# Minibinder mutations against a PemK/MazF family toxin

The target was a type II toxin-antitoxin system PemK/MazF family toxin from Actinomycetes.

Target sequence: MRRGEVWWAEFDERRPVVLLGGDESSGFQVLQIVPPSGIDISGLGIEVQIGAIEGLPYQGVLRLGFPNPEFAFCTWLTTVTAESLRERAMVLTSAKLDEIDEALRLTAQPQESTPEATARLNEIRDALRRGEFQN

Starting binder sequence: SNYREMLLYLDVPFSMNVQEIPGKGNKKVRKKKKEAIDLIEKYFDYIDENPVKKKDVKKFLDELKPIIEEIEKLTGMKYPAVDGALKYLDKL

This is the structural model for those sequences.
């Protein structure tokens, strides 16, 4: 289990995750590959497209958010146990991993909240509720 | 205080991260994710009509916490935002 591998995480449902770091003792730091929402998160985060070109059975995205230093506990990254990683789906190309690494570098820079950011969060929340209800 | 803003930062990443792959998923996890989302939405409806108080936010987070813990148990994923938010409130 190495950085840049995509694994099927078998909890009580299968989800593809990209391994970014960590280890068996501390847990693996991952990003989930999720369905695209159509929601623009510009200014609050970065979406990296990943899916059928890379060999997944569907088109997905990875989402990384700029950390707010006051609310740093609200992270977009997650940690999984080694026991949850059941099957390697693929190994990302160098180009795709470089794209993810650039997104990680950019989102390593914390951003203070502004009234514009708060307004955007409200818009995203409203859109998520419409999309989740309609989908 | 910025209680509403904190709750937005909690809600948006969580809601984006719990979306299911269409046609896949476990009914029990899906039900618990829906319970969490319904509670979050109910609370935002409340605060859109009422002043936000620390006690109300704490009560909401205390109600949300066991739902999140069950999701973590069922999935093996960690979602520390609720515990972090509770600790943040204790410092205000």
């Amino acid at each position: 289990m190495r950085r840049g591998e995509v694994w099927w995480a078998e909890f009580d449902e299968r989800r593809p995750v990209v391994l970014l770091g960590g280890d068996e003792s501390s847990g693996f730091q991952v990003l989930q590959i999720v369905p695209p929402s159509g929601i623009d998160i510009s200014g609050l985060g970065i979406e990296v497209q990943i899916g059928a070109i890379e060999g997944l059975p569907y088109q997905g995205v990875l989402r990384l958010g700029f950390p707010n230093p006051e609310f740093a506990f609200c992270t977009w990254l997650t940690t999984v146990t080694a026991e949850s990683l059941r099957e390697r789906a693929m190994v990302l190309t160098s180009a795709k991993l470089d794209e993810i690494d650039e997104a990680l570098r950019l989102t390593a820079q914390p951003q203070e909240s502004t009234p514009e950011a708060t307004a955007r969060l409200n818009e995203i929340r409203d859109a998520l509720r419409r999309g989740e209800f309609q989908n | 205080s910025n209680y509403r803003e904190m709750l937005l930062y909690l809600d948006v990443p969580f809601s984006m991260n719990v979306q299911e792959i269409p046609g896949k998923g476990n009914k029990k996890v899906r039900k618990k994710k829906k319970e969490a989302i319904d509670l979050i939405e109910k609370y935002f409806d409340y605060i859109d009509e009422n002043p936000v108080k620390k006690k109300d936010v704490k009560k909401f987070l205390d109600e949300l916490k066991p739902i999140i813990e069950e999701i973590e148990k069922l999935t093996g994923m960690k979602y520390p935002a609720v515990d972090g938010a509770l600790k943040y409130l204790d410092k205000l």

All structures and binding outcomes described here came from computation, and none was measured.

## Round 1: tyrosine in place of Met77

Tyrosine replaced the binder's Met77, a loop residue resting against the target's Phe11, Gln32 and Thr78. Computed binding stayed about level, and the mutation was not kept. Tyrosine still touched Phe11 and Thr78, though not Gln32, suggesting that a ring could cover much the same surface as methionine.

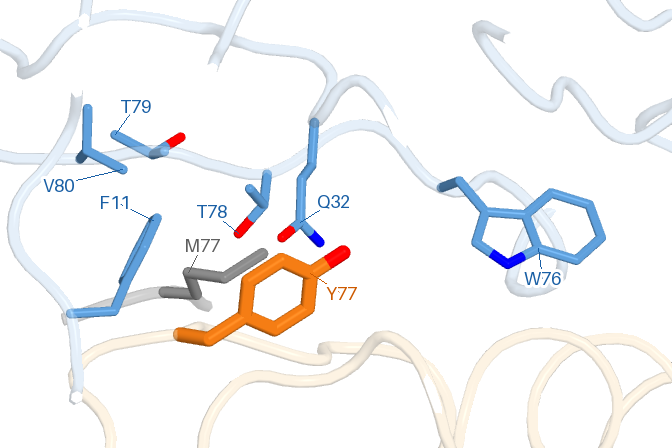
Tyrosine (orange) in place of the binder's Met77 (gray), with target residues including Phe11, Gln32 and Thr78 in blue. Each close-up shows one of several predicted models, with close polar atoms joined by dashes; the text follows the consensus of the predictions, so the two can differ.

## Round 2: leucine in place of Tyr9, tryptophan in place of Lys33

In the binder's first helix, Tyr9 touched target Asn68, Phe71, Cys74 and Leu121; in its second, Lys33 sat near the like-charged target Arg15. Leucine and tryptophan together were predicted to weaken binding greatly and were dropped. The model could not place this binder reliably, leaving no contacts to implicate either mutation.

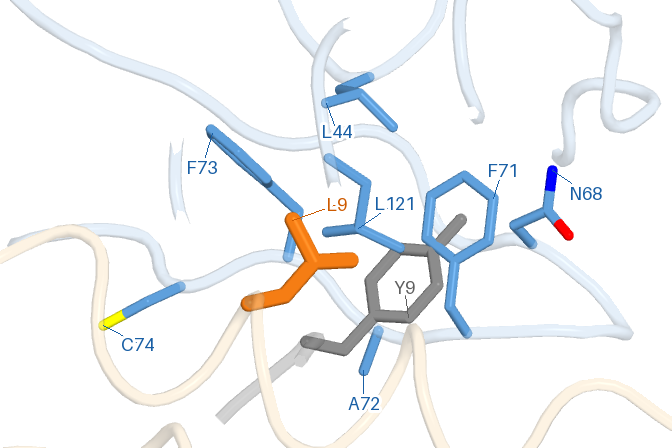
Leucine in place of Tyr9, with target Asn68, Phe71, Cys74 and Leu121.

## Round 3: histidine in place of Ala85

Histidine replaced Ala85, which lay in the binder's fourth helix against target Phe73. The variant was far less likely to bind, by the model, and was discarded. No dependable arrangement of the complex emerged, so the cause remained unclear.

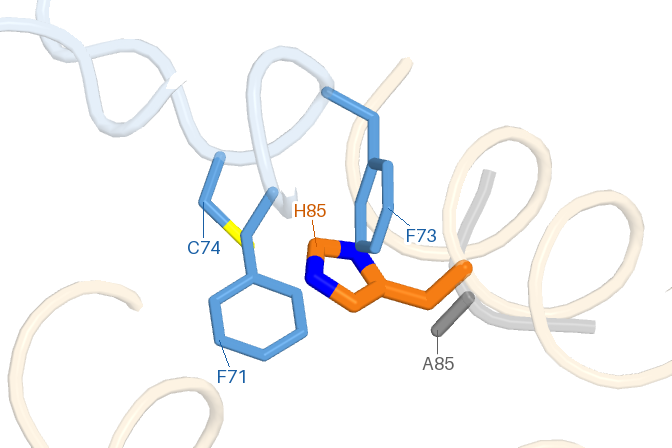
Histidine in place of Ala85, overlaid on the earlier design's pose beside target Phe71, Phe73 and Cys74.

## Round 4: serine in place of Asp11

Asp11, in the binder's first helix, formed salt bridges with target Arg125 and Arg129. With serine there, computed binding went up, and the variant became the working design.

Serine made no lasting target contact, but the binder shifted. Its Tyr9 gained a hydrogen bond to target Thr118, and its Glu20 a backbone hydrogen bond to target Arg15. Binder Arg4 lost its bond to target Asn122 but also moved away from the like charge of Arg125. The benefit probably came from this repositioning.

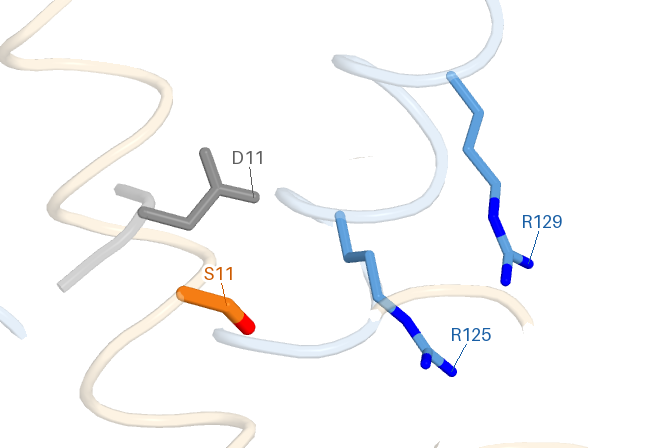
Serine in place of Asp11, with target Arg125 and Arg129.

## Round 5: methionine in place of Leu8

The binder's Leu8 leaned from the first helix onto target Leu121 and Arg125. Methionine ranked about the same and was not adopted. It added contact with target Asn122 while binder Tyr9 lost its hydrogen bond to target Thr118, possibly an even trade.

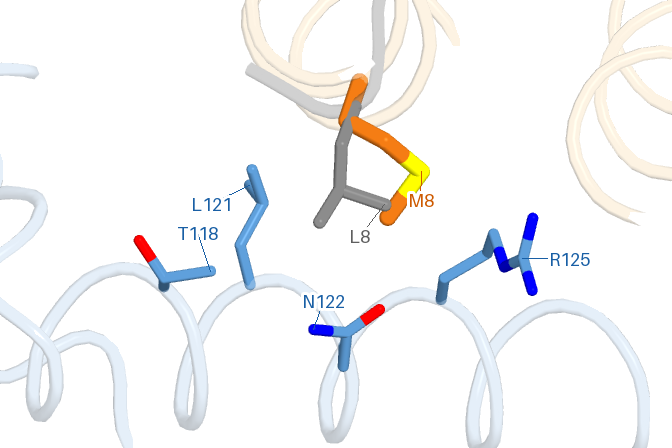
Methionine in place of Leu8, with target Leu121, Asn122 and Arg125.

## Round 6: glutamine in place of Asn17, aspartate in place of Glu20

Both mutations fell in the binder's first helix. Asn17 touched and hydrogen-bonded to target Trp76, while Glu20 met target Val34, with a salt bridge to Arg63 and a backbone hydrogen bond to Arg15. The pair was predicted to strengthen binding and joined Ser11 in the working design.

Gln17 stayed against Trp76 and bonded to the backbone of target Thr75. Asp20 kept glutamate's interactions, added contact with target Trp76 and Phe133, and hydrogen-bonded to Trp76. A longer amide and a shorter acid may have fitted better around that tryptophan, though neither was tested alone.

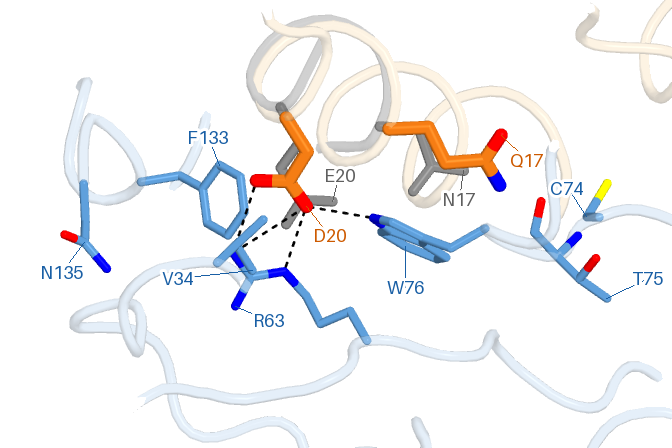
Glutamine in place of Asn17 and aspartate in place of Glu20, with target Arg63, Thr75, Trp76 and Phe133.

## Round 7: tryptophan in place of Val12, valine in place of Met77

The binder's first-helix Val12 nestled against target Leu121, Ile124 and Arg125, and its loop residue Met77 against target Phe11, Gln32, Thr78 and Val80. Computed binding fell sharply with tryptophan and valine, and neither was kept.

Trp12 reached additional target residues, including Ile41, Phe66 and Trp76, while binder Met16 lost target Phe66 and Leu128. Val77 gave up Gln32. The large ring may have displaced Met16, but the two mutations' effects could not be separated.

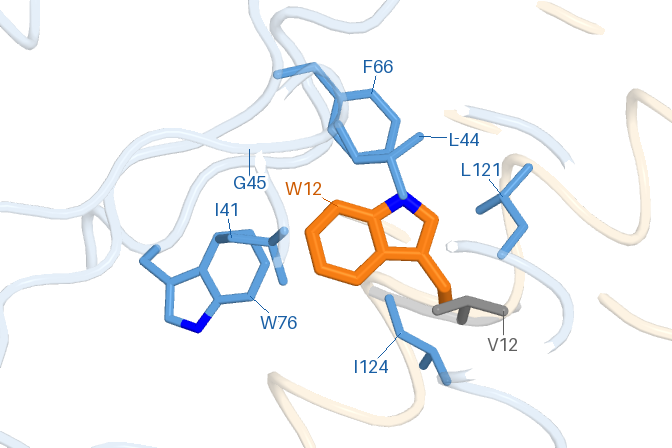
Tryptophan in place of Val12, with target Ile41, Phe66, Trp76 and Leu121.

## Round 8: tyrosine in place of Leu8, valine in place of Ala81

Binder Leu8 contacted target Leu121 and Arg125, whereas Ala81, in the binder's fourth helix, only grazed target Phe73. The two mutations were predicted to be harmless but were not carried forward. Tyr8 exchanged Leu121 for a hydrogen bond to target Asn122, and Val81 met target Cys74, apparently without net benefit.

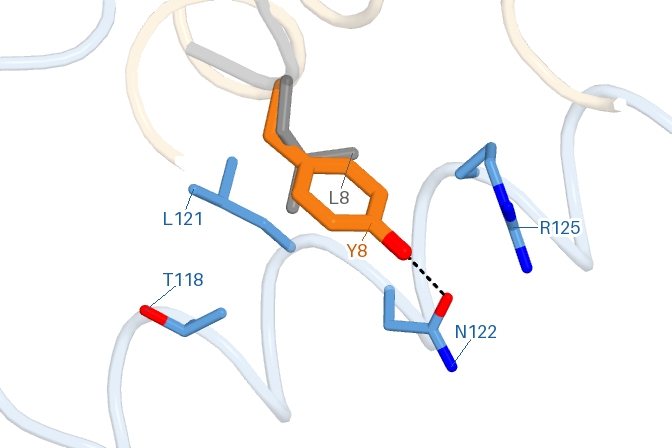
Tyrosine in place of Leu8, with target Leu121, Asn122 and Arg125.

## Round 9: leucine in place of Tyr9

Leucine alone replaced binder Tyr9, which by now touched target Asn68, Pro69 and Leu121. The ranking hardly moved, and tyrosine stayed. Leucine retained only Leu121, while binder Val12 gained target Phe66. The ring thus seemed dispensable, casting suspicion on Trp33 in round 2, although the working design had since changed.

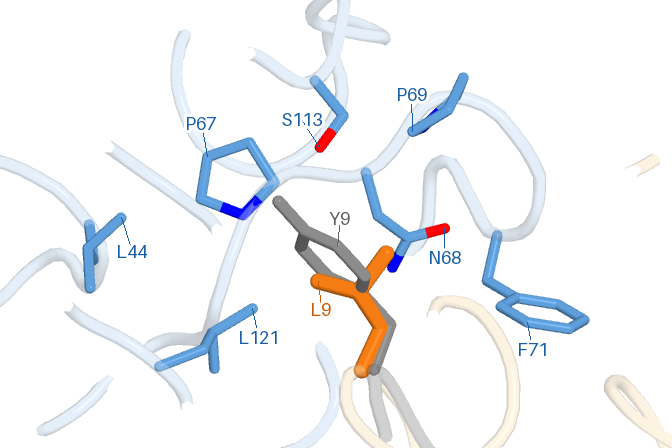
Leucine in place of Tyr9, with target Asn68, Pro69 and Leu121.

## Round 10: tyrosine in place of Met16

Met16, in the binder's first helix, sat among target Phe66, Trp76, Leu128 and Phe133. Tyrosine was predicted to be very harmful and was rejected. Of those partners it kept only Trp76, turning to target Ser37, Arg63 and Ile124, and binder Pro13 lost Trp76. A rigid, polar-tipped ring probably could not follow this hydrophobic pocket as flexible methionine did.

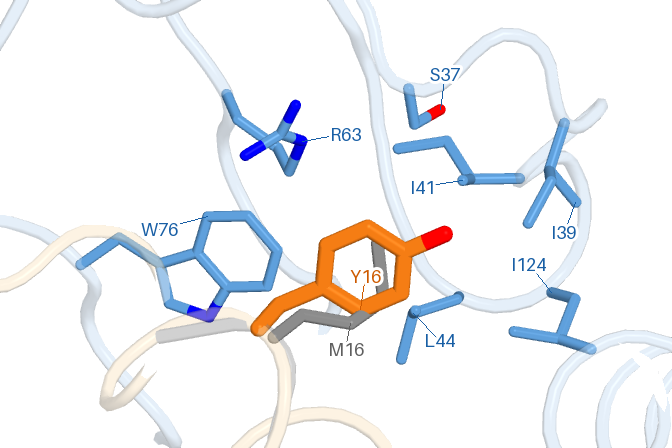
Tyrosine in place of Met16, with target Ser37, Arg63, Trp76 and Ile124.

## Round 11: alanine in place of Pro22, glutamate in place of Ala85

The binder's loop residue Pro22 lay against target Phe11, Glu13 and Arg15, and its Ala85 against target Phe73. Computed binding was essentially unchanged, so the working design stood. Ala22 preserved proline's partners, and Glu85 touched target Phe71 as well as Phe73. Since glutamate fitted here, size alone seemed unlikely to explain the histidine result in round 3.

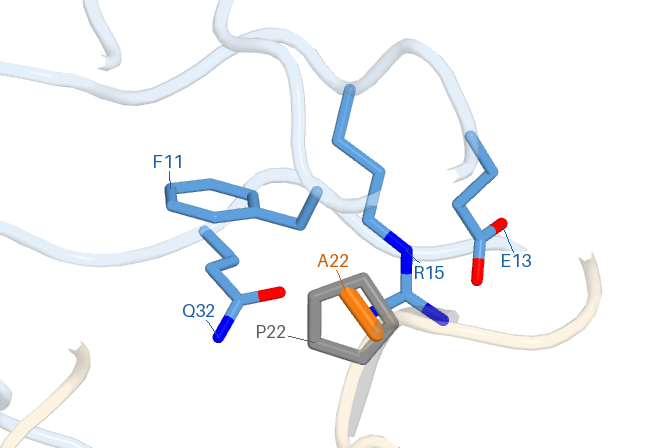
Alanine in place of Pro22, with target Phe11, Glu13 and Arg15.

## Round 12: glutamate in place of Val12, phenylalanine in place of Ala81

Binder Val12 rested on target Leu121, Ile124 and Arg125, while binder Ala81 skimmed target Phe73. The double mutant ranked lower and was set aside.

Glu12 additionally reached target Leu44 and Leu128, Phe81 made only faint contact, and binder Met16 again lost target Phe66 and Leu128. A charge among hydrophobic side chains was a plausible cost, as was crowding of Met16, though Phe81 could not be ruled out.

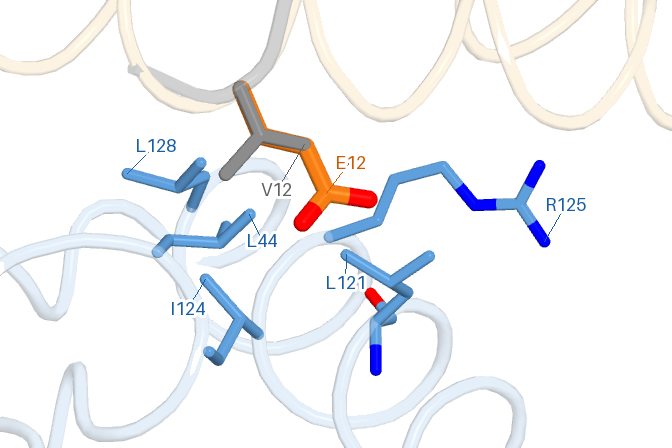
Glutamate in place of Val12, with target Leu44, Leu121, Ile124 and Leu128.

## Round 13: glutamate in place of Leu10

Leu10, in the binder's first helix, touched target Phe71 and Phe73. By the model, the glutamate variant was about equally likely to bind, and it was not retained. Glu10 merely brushed Phe71, suggesting that leucine's contact with these rings contributed little.

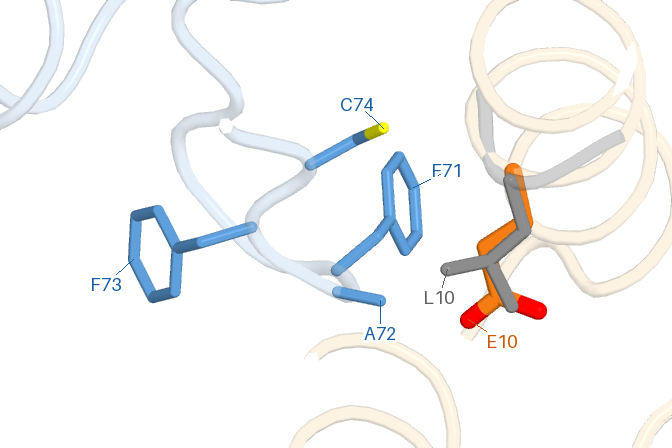
Glutamate in place of Leu10, with target Phe71 and Phe73.

## Round 14: isoleucine in place of Leu8

Isoleucine replaced binder Leu8 beside target Leu121 and Arg125. Computed binding held steady, and leucine remained. Isoleucine touched only Leu121, so contact with Arg125 from this position appeared optional.

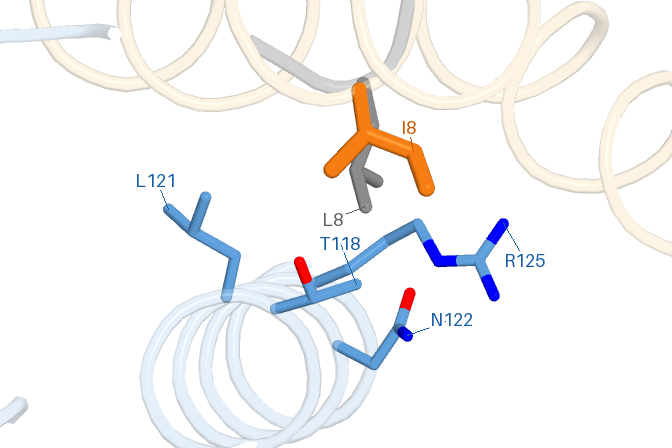
Isoleucine in place of Leu8, with target Leu121 and Arg125.

## Round 15: lysine in place of Met16

Lysine replaced binder Met16 amid target Phe66, Trp76, Leu128 and Phe133. The variant ranked far lower and was dropped. Lysine kept Trp76 and Phe133 but lost the other two, and its positive charge lay near target Arg63. Flexibility was apparently insufficient: together with the tyrosine result, this suggested a pocket suited to a side chain both pliable and nonpolar.

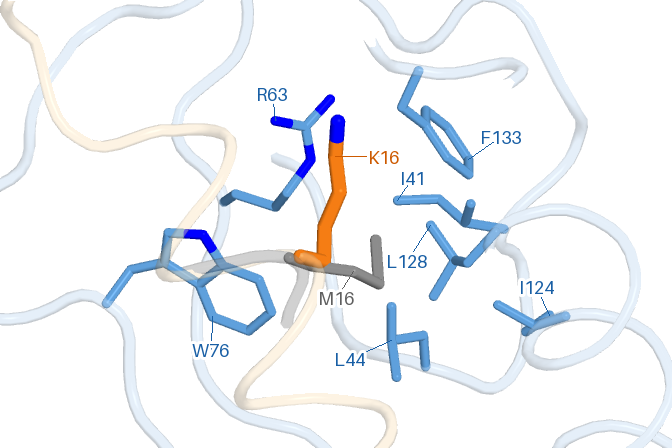
Lysine in place of Met16, with target Leu44, Arg63, Trp76 and Phe133.

## Round 16: histidine in place of Leu8, glutamine in place of Asp48

Binder Leu8 met target Leu121 and Arg125, and Asp48, in the binder's second helix, formed salt bridges with target Arg125 and Arg129. The mutations were predicted to be neutral together and were not kept. His8 touched target Leu121 and Asn122, while Gln48 simply lay against Arg125. The salt bridges seemed expendable, perhaps because water competed for those charges.

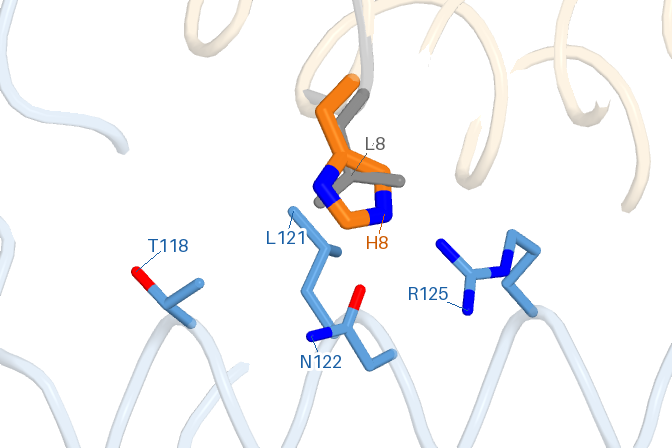
Histidine in place of Leu8, with target Leu121, Asn122 and Arg125.

## Round 17: isoleucine in place of Leu10, tyrosine in place of Asp48

The binder's Leu10 adjoined target Phe71 and Phe73, and its Asp48 paired with target Arg125 and Arg129. This variant ranked alongside the working design without replacing it. Ile10 kept only Phe71, and Tyr48 hydrogen-bonded to target Arg125 and Asp126, which may have offset the lost salt bridges.

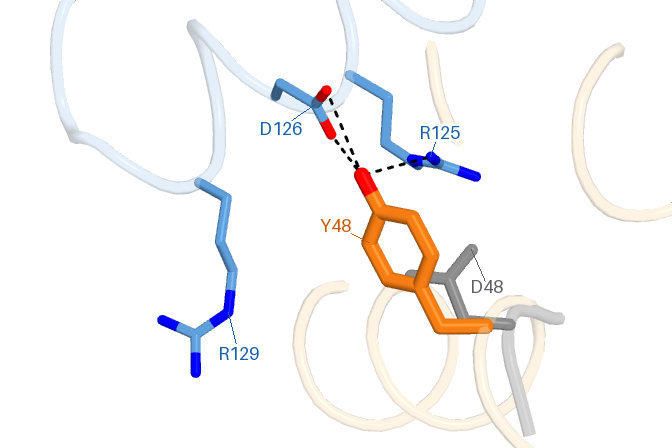
Tyrosine in place of Asp48, with target Arg125, Asp126 and Arg129.

## Round 18: proline in place of Gln19

Gln19, late in the binder's first helix, leaned on target Phe133. Proline sent computed binding steeply down and was discarded. It scarcely reached target Asn135, while binder Pro13 and Met16 both lost target Phe66, and Pro13 also lost target Trp76. Lacking a backbone amide hydrogen, proline probably distorted this end of the helix and unseated its neighbors.

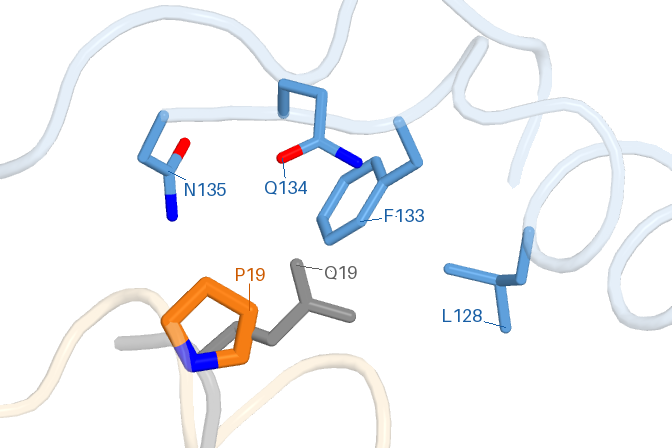
Proline in place of Gln19, with target Phe133 and Asn135.

## Round 19: tryptophan in place of Asp20

Binder Asp20 touched target Val34 and Phe133, hydrogen-bonded to Arg15 and Trp76, and formed a salt bridge with Arg63. Tryptophan was predicted to weaken binding and was not adopted. It kept Val34 and the backbone bond to Arg15 but otherwise lay against target Pro35, Gln134 and Asn135. That new surface apparently did not repay the lost salt bridge and Trp76 bond.

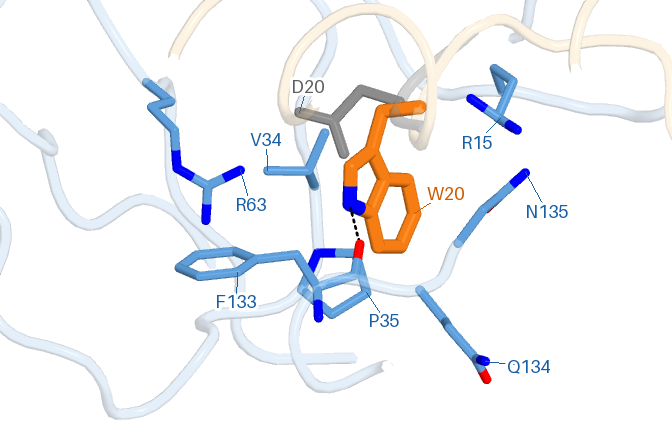
Tryptophan in place of Asp20, with target Arg15, Val34, Arg63 and Gln134.

## The resulting design

The best design came from round 6 and ranked far higher than the start. It carried serine in place of Asp11, glutamine in place of Asn17 and aspartate in place of Glu20.

Final binder sequence: SNYREMLLYLSVPFSMQVQDIPGKGNKKVRKKKKEAIDLIEKYFDYIDENPVKKKDVKKFLDELKPIIEEIEKLTGMKYPAVDGALKYLDKL

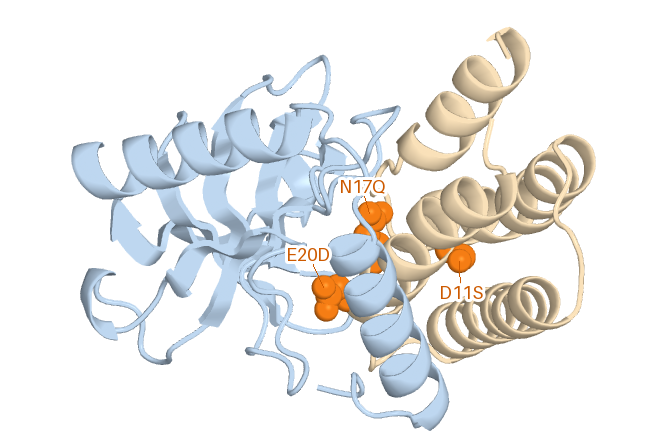
The whole final complex, with the target pale blue, the binder pale orange and side chains that differ from the start as orange spheres.

## What the predictions favored

The predictions favored a binder whose first helix fitted closely around target Trp76 and the neighboring hydrophobic surface. On the binder, that meant flexible, nonpolar methionine at 16, probably a small hydrophobic residue at 12, and a helix-compatible residue at 19. Glutamine at 17 and aspartate at 20 were preferred as a pair, bonding to target Thr75, Trp76 and Arg63. Serine at 11 outranked aspartate despite forming no salt bridges.

Binder residues 22 to 26, Phe44, Met77, Lys78 and Tyr88 extended the modelled interface, though most went untested. Positions 8, 10 and 48 tolerated varied side chains without predicted gain.

The changes to avoid, by the model, were tyrosine or lysine at 16, proline at 19, tryptophan at 20 and histidine at 85. Bulk or charge at 12 and tryptophan at 33 also looked unfavorable, but were tried only alongside other mutations.